# A Minibinder on the Strand, Loops and Helices of an FmdE-Domain Protein

The surface covered by this binder is a patch where a strand, several loops and two helical stretches of the target come together. It offers exposed hydrophobic side chains, open backbone groups and a few charges. The target is a formylmethanofuran dehydrogenase subunit E domain-containing protein from a candidate bacterial phylum, and the binder is a 63-residue minibinder. Both the structures and the verdicts on binding below were computed; nothing was measured.

Target sequence: MSRLTKGVLYLTGLVVVGLLSFYGGRLSIKPHTVSELSPIFIYDKEDLLELSIEDIGKYHGDVCPCVAVAFRATQLAISKLWEEEIPRRKDFRIITRCPTQGTQDAFEFITRAKTGKNREGDFRIELPEGTSFENLSADNFAFIFIRKSTGDSLEVQVKEEIFPEGFFKLMNKVKSGKAAQKEKKEFENAKDELKHRYLNLPVDEVFVFNGE

Starting binder sequence: MRRRRLDEDELRRAFADAGLTPEVIDEQAAEFREEVARHGDDGVLDFDDDNDYAVFLIYLLFR

Here is the predicted structure of the unmutated complex.
Amino acid sequence: MSRLTKGVLYLTGLVVVGLLSFYGGRLSIKPHTVSELSPIFIYDKEDLLELSIEDIGKYHGDVCPCVAVAFRATQLAISKLWEEEIPRRKDFRIITRCPTQGTQDAFEFITRAKTGKNREGDFRIELPEGTSFENLSADNFAFIFIRKSTGDSLEVQVKEEIFPEGFFKLMNKVKSGKAAQKEKKEFENAKDELKHRYLNLPVDEVFVFNGE
Amino acid sequence: MRRRRLDEDELRRAFADAGLTPEVIDEQAAEFREEVARHGDDGVLDFDDDNDYAVFLIYLLFR
Repeated sequence: MSRLTKGVLYLTGLVVVGLLSFYGGRLSIKPHTVSELSPIFIYDKEDLLELSIEDIGKYHGDVCPCVAVAFRATQLAISKLWEEEIPRRKDFRIITRCPTQGTQDAFEFITRAKTGKNREGDFRIELPEGTSFENLSADNFAFIFIRKSTGDSLEVQVKEEIFPEGFFKLMNKVKSGKAAQKEKKEFENAKDELKHRYLNLPVDEVFVFNGE
Repeated sequence: MRRRRLDEDELRRAFADAGLTPEVIDEQAAEFREEVARHGDDGVLDFDDDNDYAVFLIYLLFR
């Protein structure tokens, strides 16, 4: 085998290893990193803000599944109610069926609707009838966004199949203090999976939504 | 619309009745005391209705 032929074999081998490493890495790298999400652009008075999901995570403490779903739901609402327009922060009204801290913090960070000055009536939590801390379900993962300037609204609900099987039953067992260590680990894994589904699936696979 | 009052004793009873373990109840009672300290009303929180009461209990327990 000539030196030229050996050189070609080495280069071919390096290219194949590089392609396998590149494609193997690309095939195992899903678009689930929070840094790959487009930010929300919003006007606060004259100031254009660029709000990333990571910014919300710093406010809330982490990017949990609830922060993720609220961010994605708000992106969807902006795309449907404002289209190519950049929304004004005070133009949001939100009625949420979800009482979790992460969803509340995300909506507050993005819109200031809960605690902002002159925002009375712009943020409400309206639980489904009969909701308690014992029976949270997919029905709680529904949000109504209202564009105040037009009166147009969008109801956004997470599809039930997005939740891992038995997710809420496992969650309740963990939160009540009754879960074994294995079940606590299973819940952490289920939350990670749910978060990745929220961040990486197309919006029409994650949500059912209706406009008025 | 029913006004609801909540102190630590009622919180502990509500969670115990739901079968939460003593360890979890103690953790939530500590969180409740912090919320009360921020609102400054002698160990009591008042809620306008059952919806707001349920929201608060869920707020404590779920992050």

At the outset, the binder's third helix carried most of the interface. Its Ile58, Leu61 and Phe62 gathered around the target's Phe133, with Leu136 and Lys175 nearby, while the Asn51 side chain hydrogen-bonded to the backbone of the target's Ile125 and Leu127. The loop after helix 1 lay along the target's Ser176 to Lys178. Each round changed the current lead, and a variant replaced it only if it was predicted to bind better.

## Round 1: Leu57Ile/Arg63Leu

Leu57, in helix 3, packed on the target's Phe133. Arg63, at the binder's C-terminus, only grazed the target's Gln101. With both substitutions introduced, the predicted verdict for binding was impairment, and the current lead stayed. Ile57 still packed on Phe133 and Leu63 still grazed Gln101, so the contacts do not explain the loss.

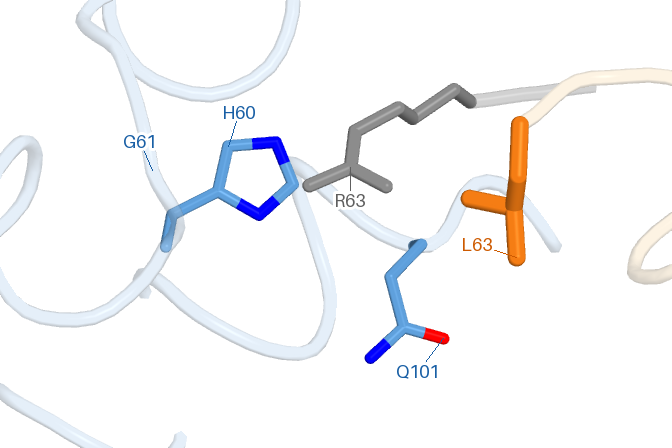
Arg63Leu in the binder, old side chain gray and new one orange, near the target's His60, Gly61 and Gln101 in blue. In every panel, a dashed line is a polar contact in that particular model; only those that persist from model to model count as bonds in the text.

## Round 2: Phe15Pro/Thr21Val

Phe15, in helix 1, packed on the target's Phe133. Thr21, in the following loop, shared a backbone-to-backbone hydrogen bond with Ser176 and packed on Gly177. For the pair, the predicted direction of binding was sharply downward, and the lead was kept. The model could not place the variant reliably on the target. Proline tends to disrupt helices, which may have contributed, though the round does not separate the two changes.

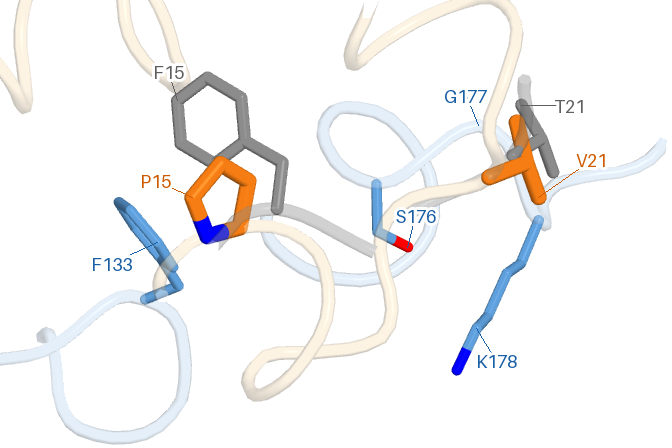
Thr21Val and Phe15Pro in the binder, with the target's Phe133, Ser176, Gly177 and Lys178.

## Round 3: Leu20Ala/Val24Thr

Leu20, in the loop, and Val24, at the start of helix 2, both packed on the target's Ser176. The variant's interface was predicted to bind worse, so the lead was unchanged. Both new residues still packed on Ser176, and the Thr24 side chain added a hydrogen bond to its backbone. Thr21 also came against Lys178, but Phe62 lost its packing on Phe133. Alanine's smaller hydrophobic surface may have cost more than the new hydrogen bond returned.

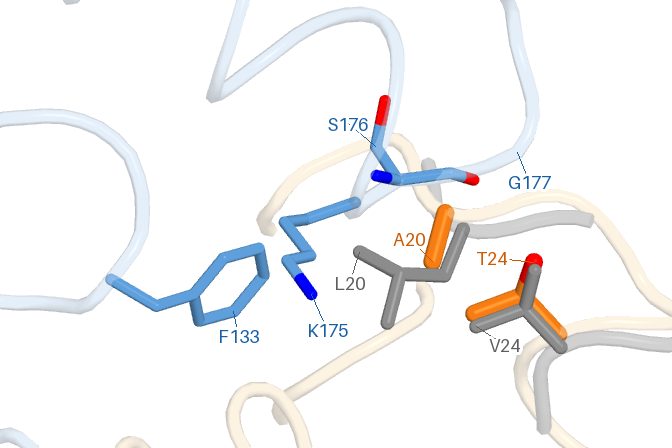
Val24Thr and Leu20Ala in the binder, with the target's Phe133, Lys175, Ser176 and Gly177.

## Round 4: Thr21Leu/Val24Asn/Asn51Met

Thr21 made its backbone hydrogen bond with Ser176 and packed on Gly177, Val24 packed on Ser176, and the Asn51 side chain bonded to the backbone of Ile125 and Leu127. This variant lost a great deal of predicted affinity and was dropped. No trustworthy arrangement of the complex emerged, so its new contacts cannot be read. Methionine cannot replace asparagine's polar amide, a plausible part of the loss.

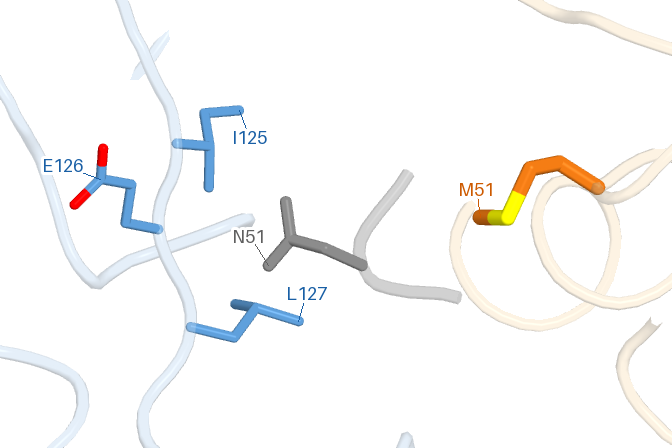
Asn51Met, with the variant laid onto the earlier design's pose, beside the target's Ile125, Glu126 and Leu127.

## Round 5: Ala18Arg/Ile58Glu/Leu61Val

Ala18, in helix 1, packed on the target's Phe133 and Glu134. Ile58 sat among Pro99, Ser132, Phe133 and Leu136, and Leu61 packed on Phe133 and Lys175. Introducing the three substitutions greatly lowered the predicted affinity, and the lead stood. Arg18 gained a salt bridge with Glu134, and the Glu58 side chain hydrogen-bonded to the backbone of Phe133. However, Glu58 lost Leu136, Val61 lost Lys175, and Phe15 left Phe133, while Phe62 picked up Thr100. A likely reason is the cost of placing a charged glutamate in a largely hydrophobic spot.

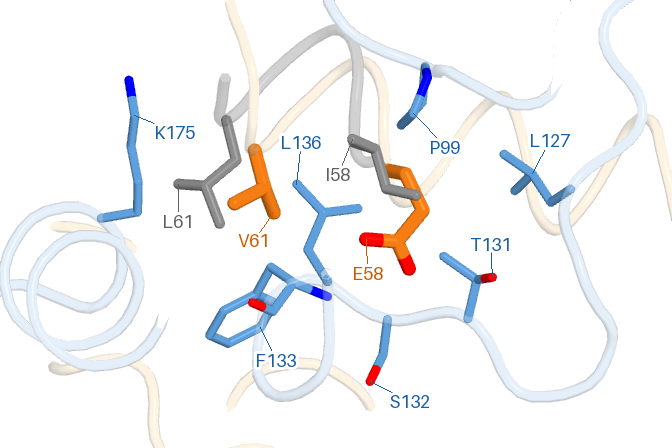
Ile58Glu and Leu61Val in the binder, with the target's Pro99, Leu127, Thr131, Ser132, Phe133, Leu136 and Lys175.

## Round 6: Ala18Asp/Leu20Thr/Leu57Ile

Here Ala18 packed on Phe133 and Glu134, Leu20 on Ser176, and Leu57 on Phe133. According to the structural model, the combination decreased binding, and the lead was retained. Asp18 kept its neighbors but brought a negative charge close to the target's Glu134. Thr20 stayed on Ser176, while Ile57 lost lasting contact with the target. Repulsion between the like charges may have contributed.

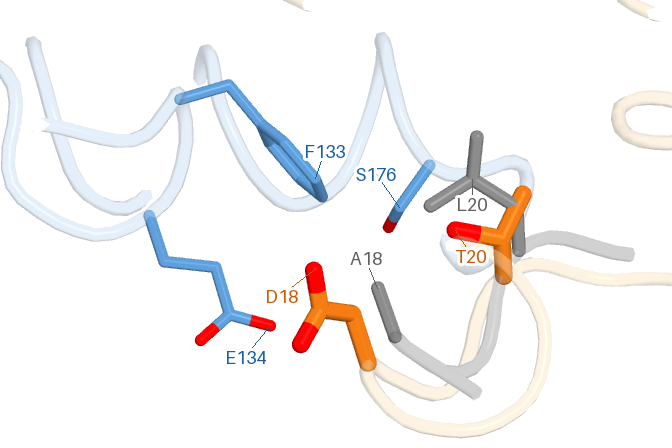
Ala18Asp and Leu20Thr in the binder, with the target's Phe133, Glu134 and Ser176.

## Round 7: Thr21Val/Val55Ala/Phe62Met

Thr21 held Ser176 through its backbone and packed on Gly177. Val55, in helix 3, packed on Pro99, Ile125 and Leu127, and Phe62 on Phe133, Leu136, Met171 and Lys175. With these substitutions in place, the predicted verdict was improvement, and all three were carried into the new current lead. Val21 kept both contacts, while Ala55 retained only Leu127. Met62 swapped Phe133 and Leu136 for Thr100 and a backbone-to-backbone hydrogen bond with Gln101, and Ala18 drew away from Glu134. Methionine's flexible, hydrophobic chain may suit this site, but the gain cannot be assigned to one change.

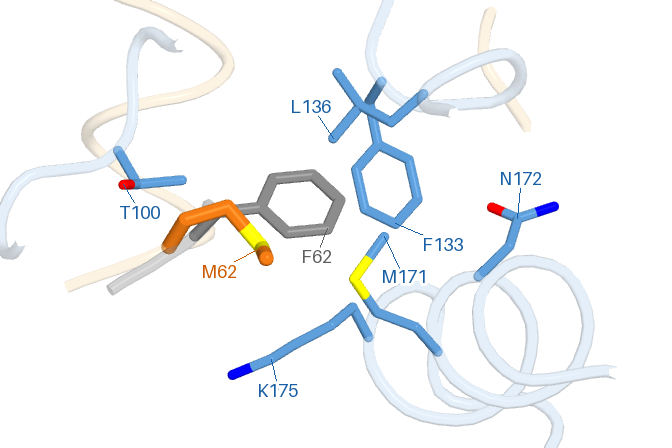
Phe62Met in the binder, with the target's Thr100, Phe133, Leu136, Met171, Asn172 and Lys175.

## Round 8: Leu20Phe/Ile58Leu/Met62Arg

In the new lead, Leu20 packed on Phe133 and Ser176, Ile58 on Pro99, Ser132, Phe133 and Leu136, and Met62 on Thr100, Met171 and Lys175, with its backbone bonded to Gln101. The predicted direction for this triple change was steeply downward, leaving the lead in place. The binder's position could not be modeled with confidence. One likely contributor is that Arg62 would put a positive charge near the target's Lys175.

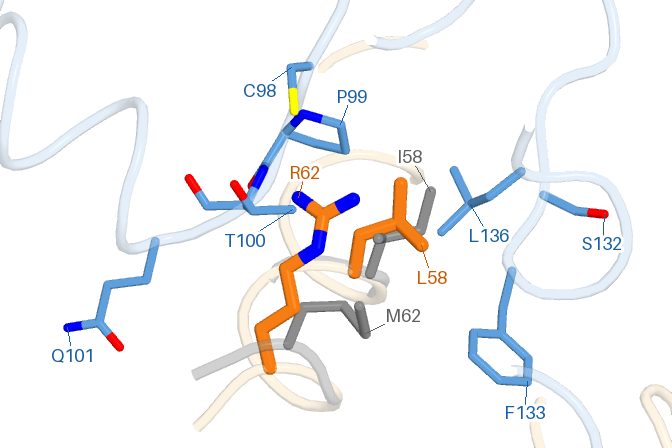
Met62Arg and Ile58Leu, with the variant laid onto the earlier design's pose, near the target's Cys98, Pro99, Thr100, Gln101, Ser132, Phe133 and Leu136.

## Round 9: Leu20Met/Ala54Gly/Ile58Val

Leu20 packed on Phe133 and Ser176, Ala54 in helix 3 lightly brushed Leu127 and Thr131, and Ile58 filled its usual site. The variant was predicted to bind far worse, and the lead held. Met20 kept both partners, Gly54 brushed only Leu127, and Val58 lost Ser132. The Arg63 side chain even gained a hydrogen bond to the backbone of the target's His60. These modest shifts do not account for so large a drop, though glycine's tendency to loosen helices may have played a part.

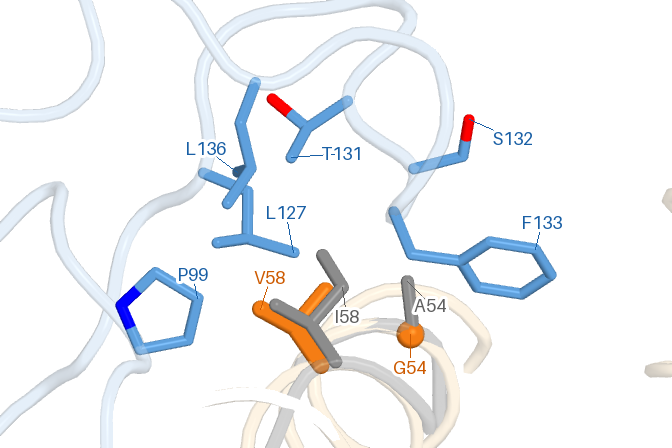
Ile58Val and Ala54Gly in the binder, with the target's Pro99, Leu127, Thr131, Ser132, Phe133 and Leu136.

## Round 10: Asp41Glu/Asp48Pro

Both aspartates sat in the loop before helix 3, without lasting contact with the target. This variant gained predicted affinity and became the current lead, carrying both substitutions forward. Glu41 and Pro48 did not touch the target either. Any benefit was therefore probably indirect; proline may have stiffened the loop.

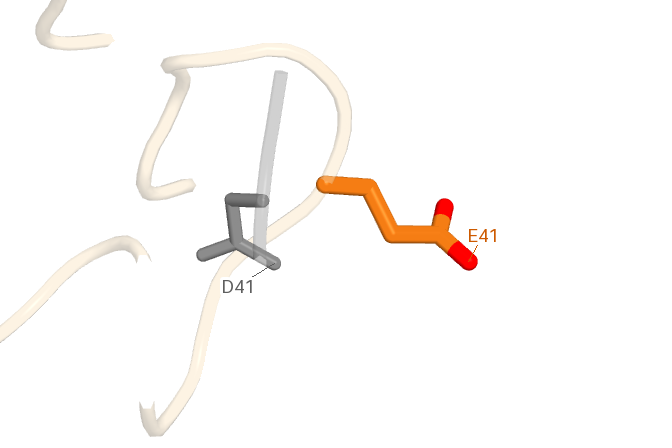
Asp41Glu in the binder, with no target residue close enough to be drawn.

## Round 11: Asp9Ala/Val44Ala

Asp9, in helix 1, and Val44, in the loop before helix 3, both lay away from the target. Introducing the pair left the predicted affinity about the same, so the lead was not replaced. Neither alanine reached the target, which fits the flat result.

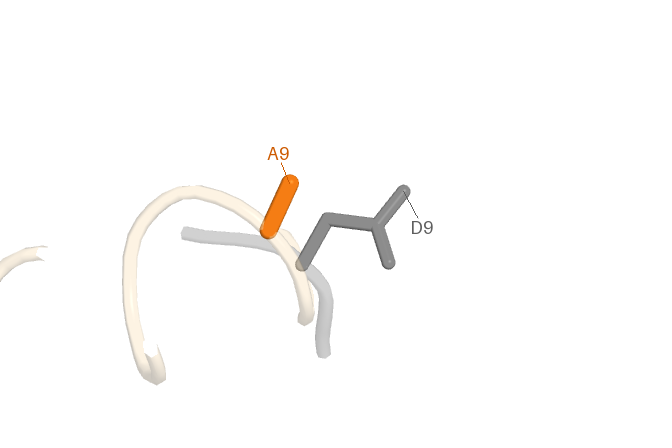
Asp9Ala in the binder, with no target residue close enough to be drawn.

## Round 12: Glu10Ala/Asp42Gly/Val44Ala

Glu10 in helix 1 and the loop residues Asp42 and Val44 made no steady contact with the target. According to the structural model, binding was essentially unaffected, and the lead remained. The new residues also stayed clear of the target. Ile58 lost its packing on Phe133, evidently without a clear net cost.

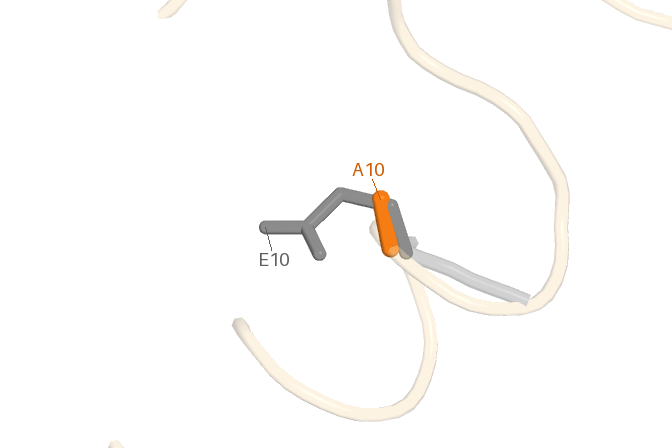
Glu10Ala in the binder, with no target residue close enough to be drawn.

## Round 13: Gln28Lys/Asp42Gly/Val44Ala

Gln28, in helix 2, was as remote from the target as Asp42 and Val44. With all three changed, the predicted verdict was improvement, and the set passed into the new current lead. None of the new side chains touched the target. At the C-terminus, though, the Met62 backbone exchanged its hydrogen bond with Gln101 for one to Lys175, and Arg63 packed on Gln101, while Met62 left Thr100 and Ile58 left Phe133. The loop pair had appeared without gain beside Glu10Ala, which points toward Lys28 without proving its role; the contacts do not show how it would help.

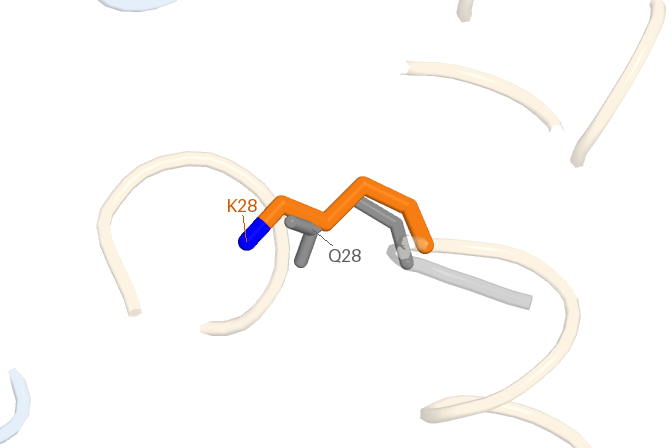
Gln28Lys in the binder, with no target residue close enough to be drawn.

## Round 14: Ala54Val/Ala55Ser/Arg63Gln

Ala54 brushed Leu127 and Thr131, Ala55 packed on Ile125 and Leu127, and Arg63 packed on Gln101. The predicted direction was strongly downward, and the lead was kept. Val54 packed on Leu127, but Ser55 and Gln63 made only glancing contacts. Salt bridges from the binder's Asp49 and Asp52 to the target's Arg124 also disappeared, as did Ile58's packing on Ser132. Losing those paired charges is a likely part of the penalty.

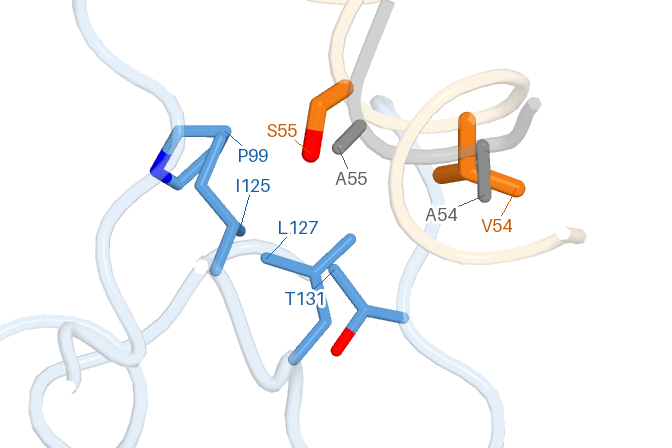
Ala55Ser and Ala54Val in the binder, with the target's Pro99, Ile125, Leu127 and Thr131.

## Round 15: Asp9Ala/Phe15Tyr/His39Tyr

Asp9 and Phe15 in helix 1 and His39 in helix 2 had no steady target contact in the current lead. The variant's interface was predicted to bind about equally well, so the lead did not change. The replacements also stayed off the target, and Ala55 lost its packing on Ile125. Tyrosine keeps phenylalanine's aromatic ring, which may explain why position 15 tolerated it.

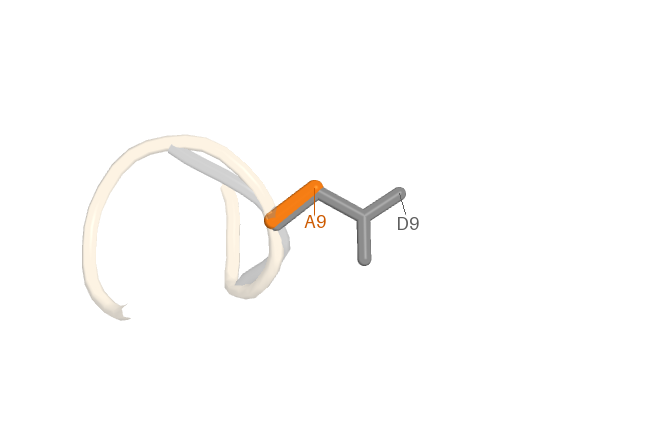
Asp9Ala in the binder, with no target residue close enough to be drawn.

## Round 16: Asn51Asp/Ala55Ser/Met62Arg

The Asn51 side chain held the backbone of Ile125 and Leu127, Ala55 packed on those same residues, and Met62 packed on Phe133, Met171 and Lys175 while its backbone bonded to Lys175. The variant lost much of its predicted affinity and was set aside. Again, the model found no dependable placement. Arg62 beside Lys175 would bring like charges together, a reasonable partial explanation.

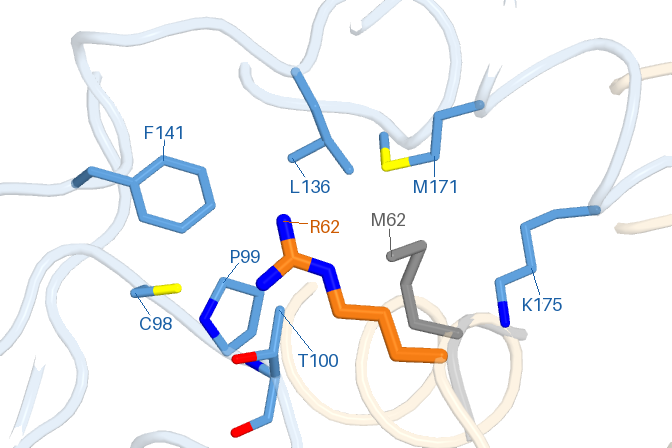
Met62Arg, with the variant laid onto the earlier design's pose, near the target's Cys98, Pro99, Thr100, Leu136, Phe141, Met171 and Lys175.

## The overall best design

The best design was the lead from Round 13, predicted to bind far better than the start. It combines Thr21Val, Gln28Lys, Asp41Glu, Asp42Gly, Val44Ala, Asp48Pro, Val55Ala and Phe62Met.

Final binder sequence: MRRRRLDEDELRRAFADAGLVPEVIDEKAAEFREEVARHGEGGALDFPDDNDYAAFLIYLLMR

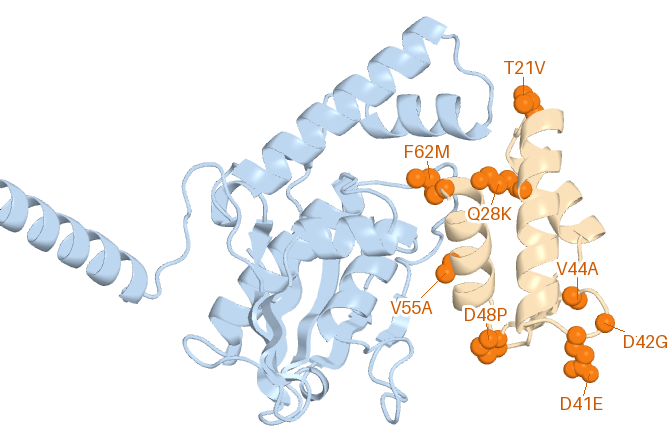
The whole final complex, target pale blue and binder pale orange, with the side chains that differ from the start shown as orange spheres.

## What this target wants from a binder

The predictions favor a hydrophobic helix 3 with a few well-placed polar groups. Position 58 favors isoleucine, against the target's Pro99, Ser132 and Leu136; glutamate, leucine and valine all appeared in much weaker combinations. Position 61 favors leucine on Phe133, though its one replacement, valine, was never tested alone. Position 62 favors an uncharged, hydrophobic side chain: phenylalanine served at the start, methionine came with an improvement, and arginine was in two steep losses.

Asparagine is favored at position 51, where it reaches the backbone of Ile125 and Leu127; methionine and aspartate both came with large losses. Position 55 appears to want something small and nonpolar, since alanine arrived with a gain and serine with two large losses. Aspartates at 49 and 52 suit the target's Arg124, and Tyr59 packs on Gln101, but none of these three was varied.

In the loop after helix 1, leucine is favored at position 20, since alanine, threonine, phenylalanine and methionine all came in weaker sets. Position 21 holds Ser176 through its backbone and can carry valine. A negative charge at position 18 is best avoided near Glu134, though arginine there fared no better in company.

Away from the interface, positions 9, 10 and 39 tolerated change. The loop before helix 3 and position 28 may offer indirect gains. Because most substitutions were tested together, these are preferences to check one at a time, not settled rules.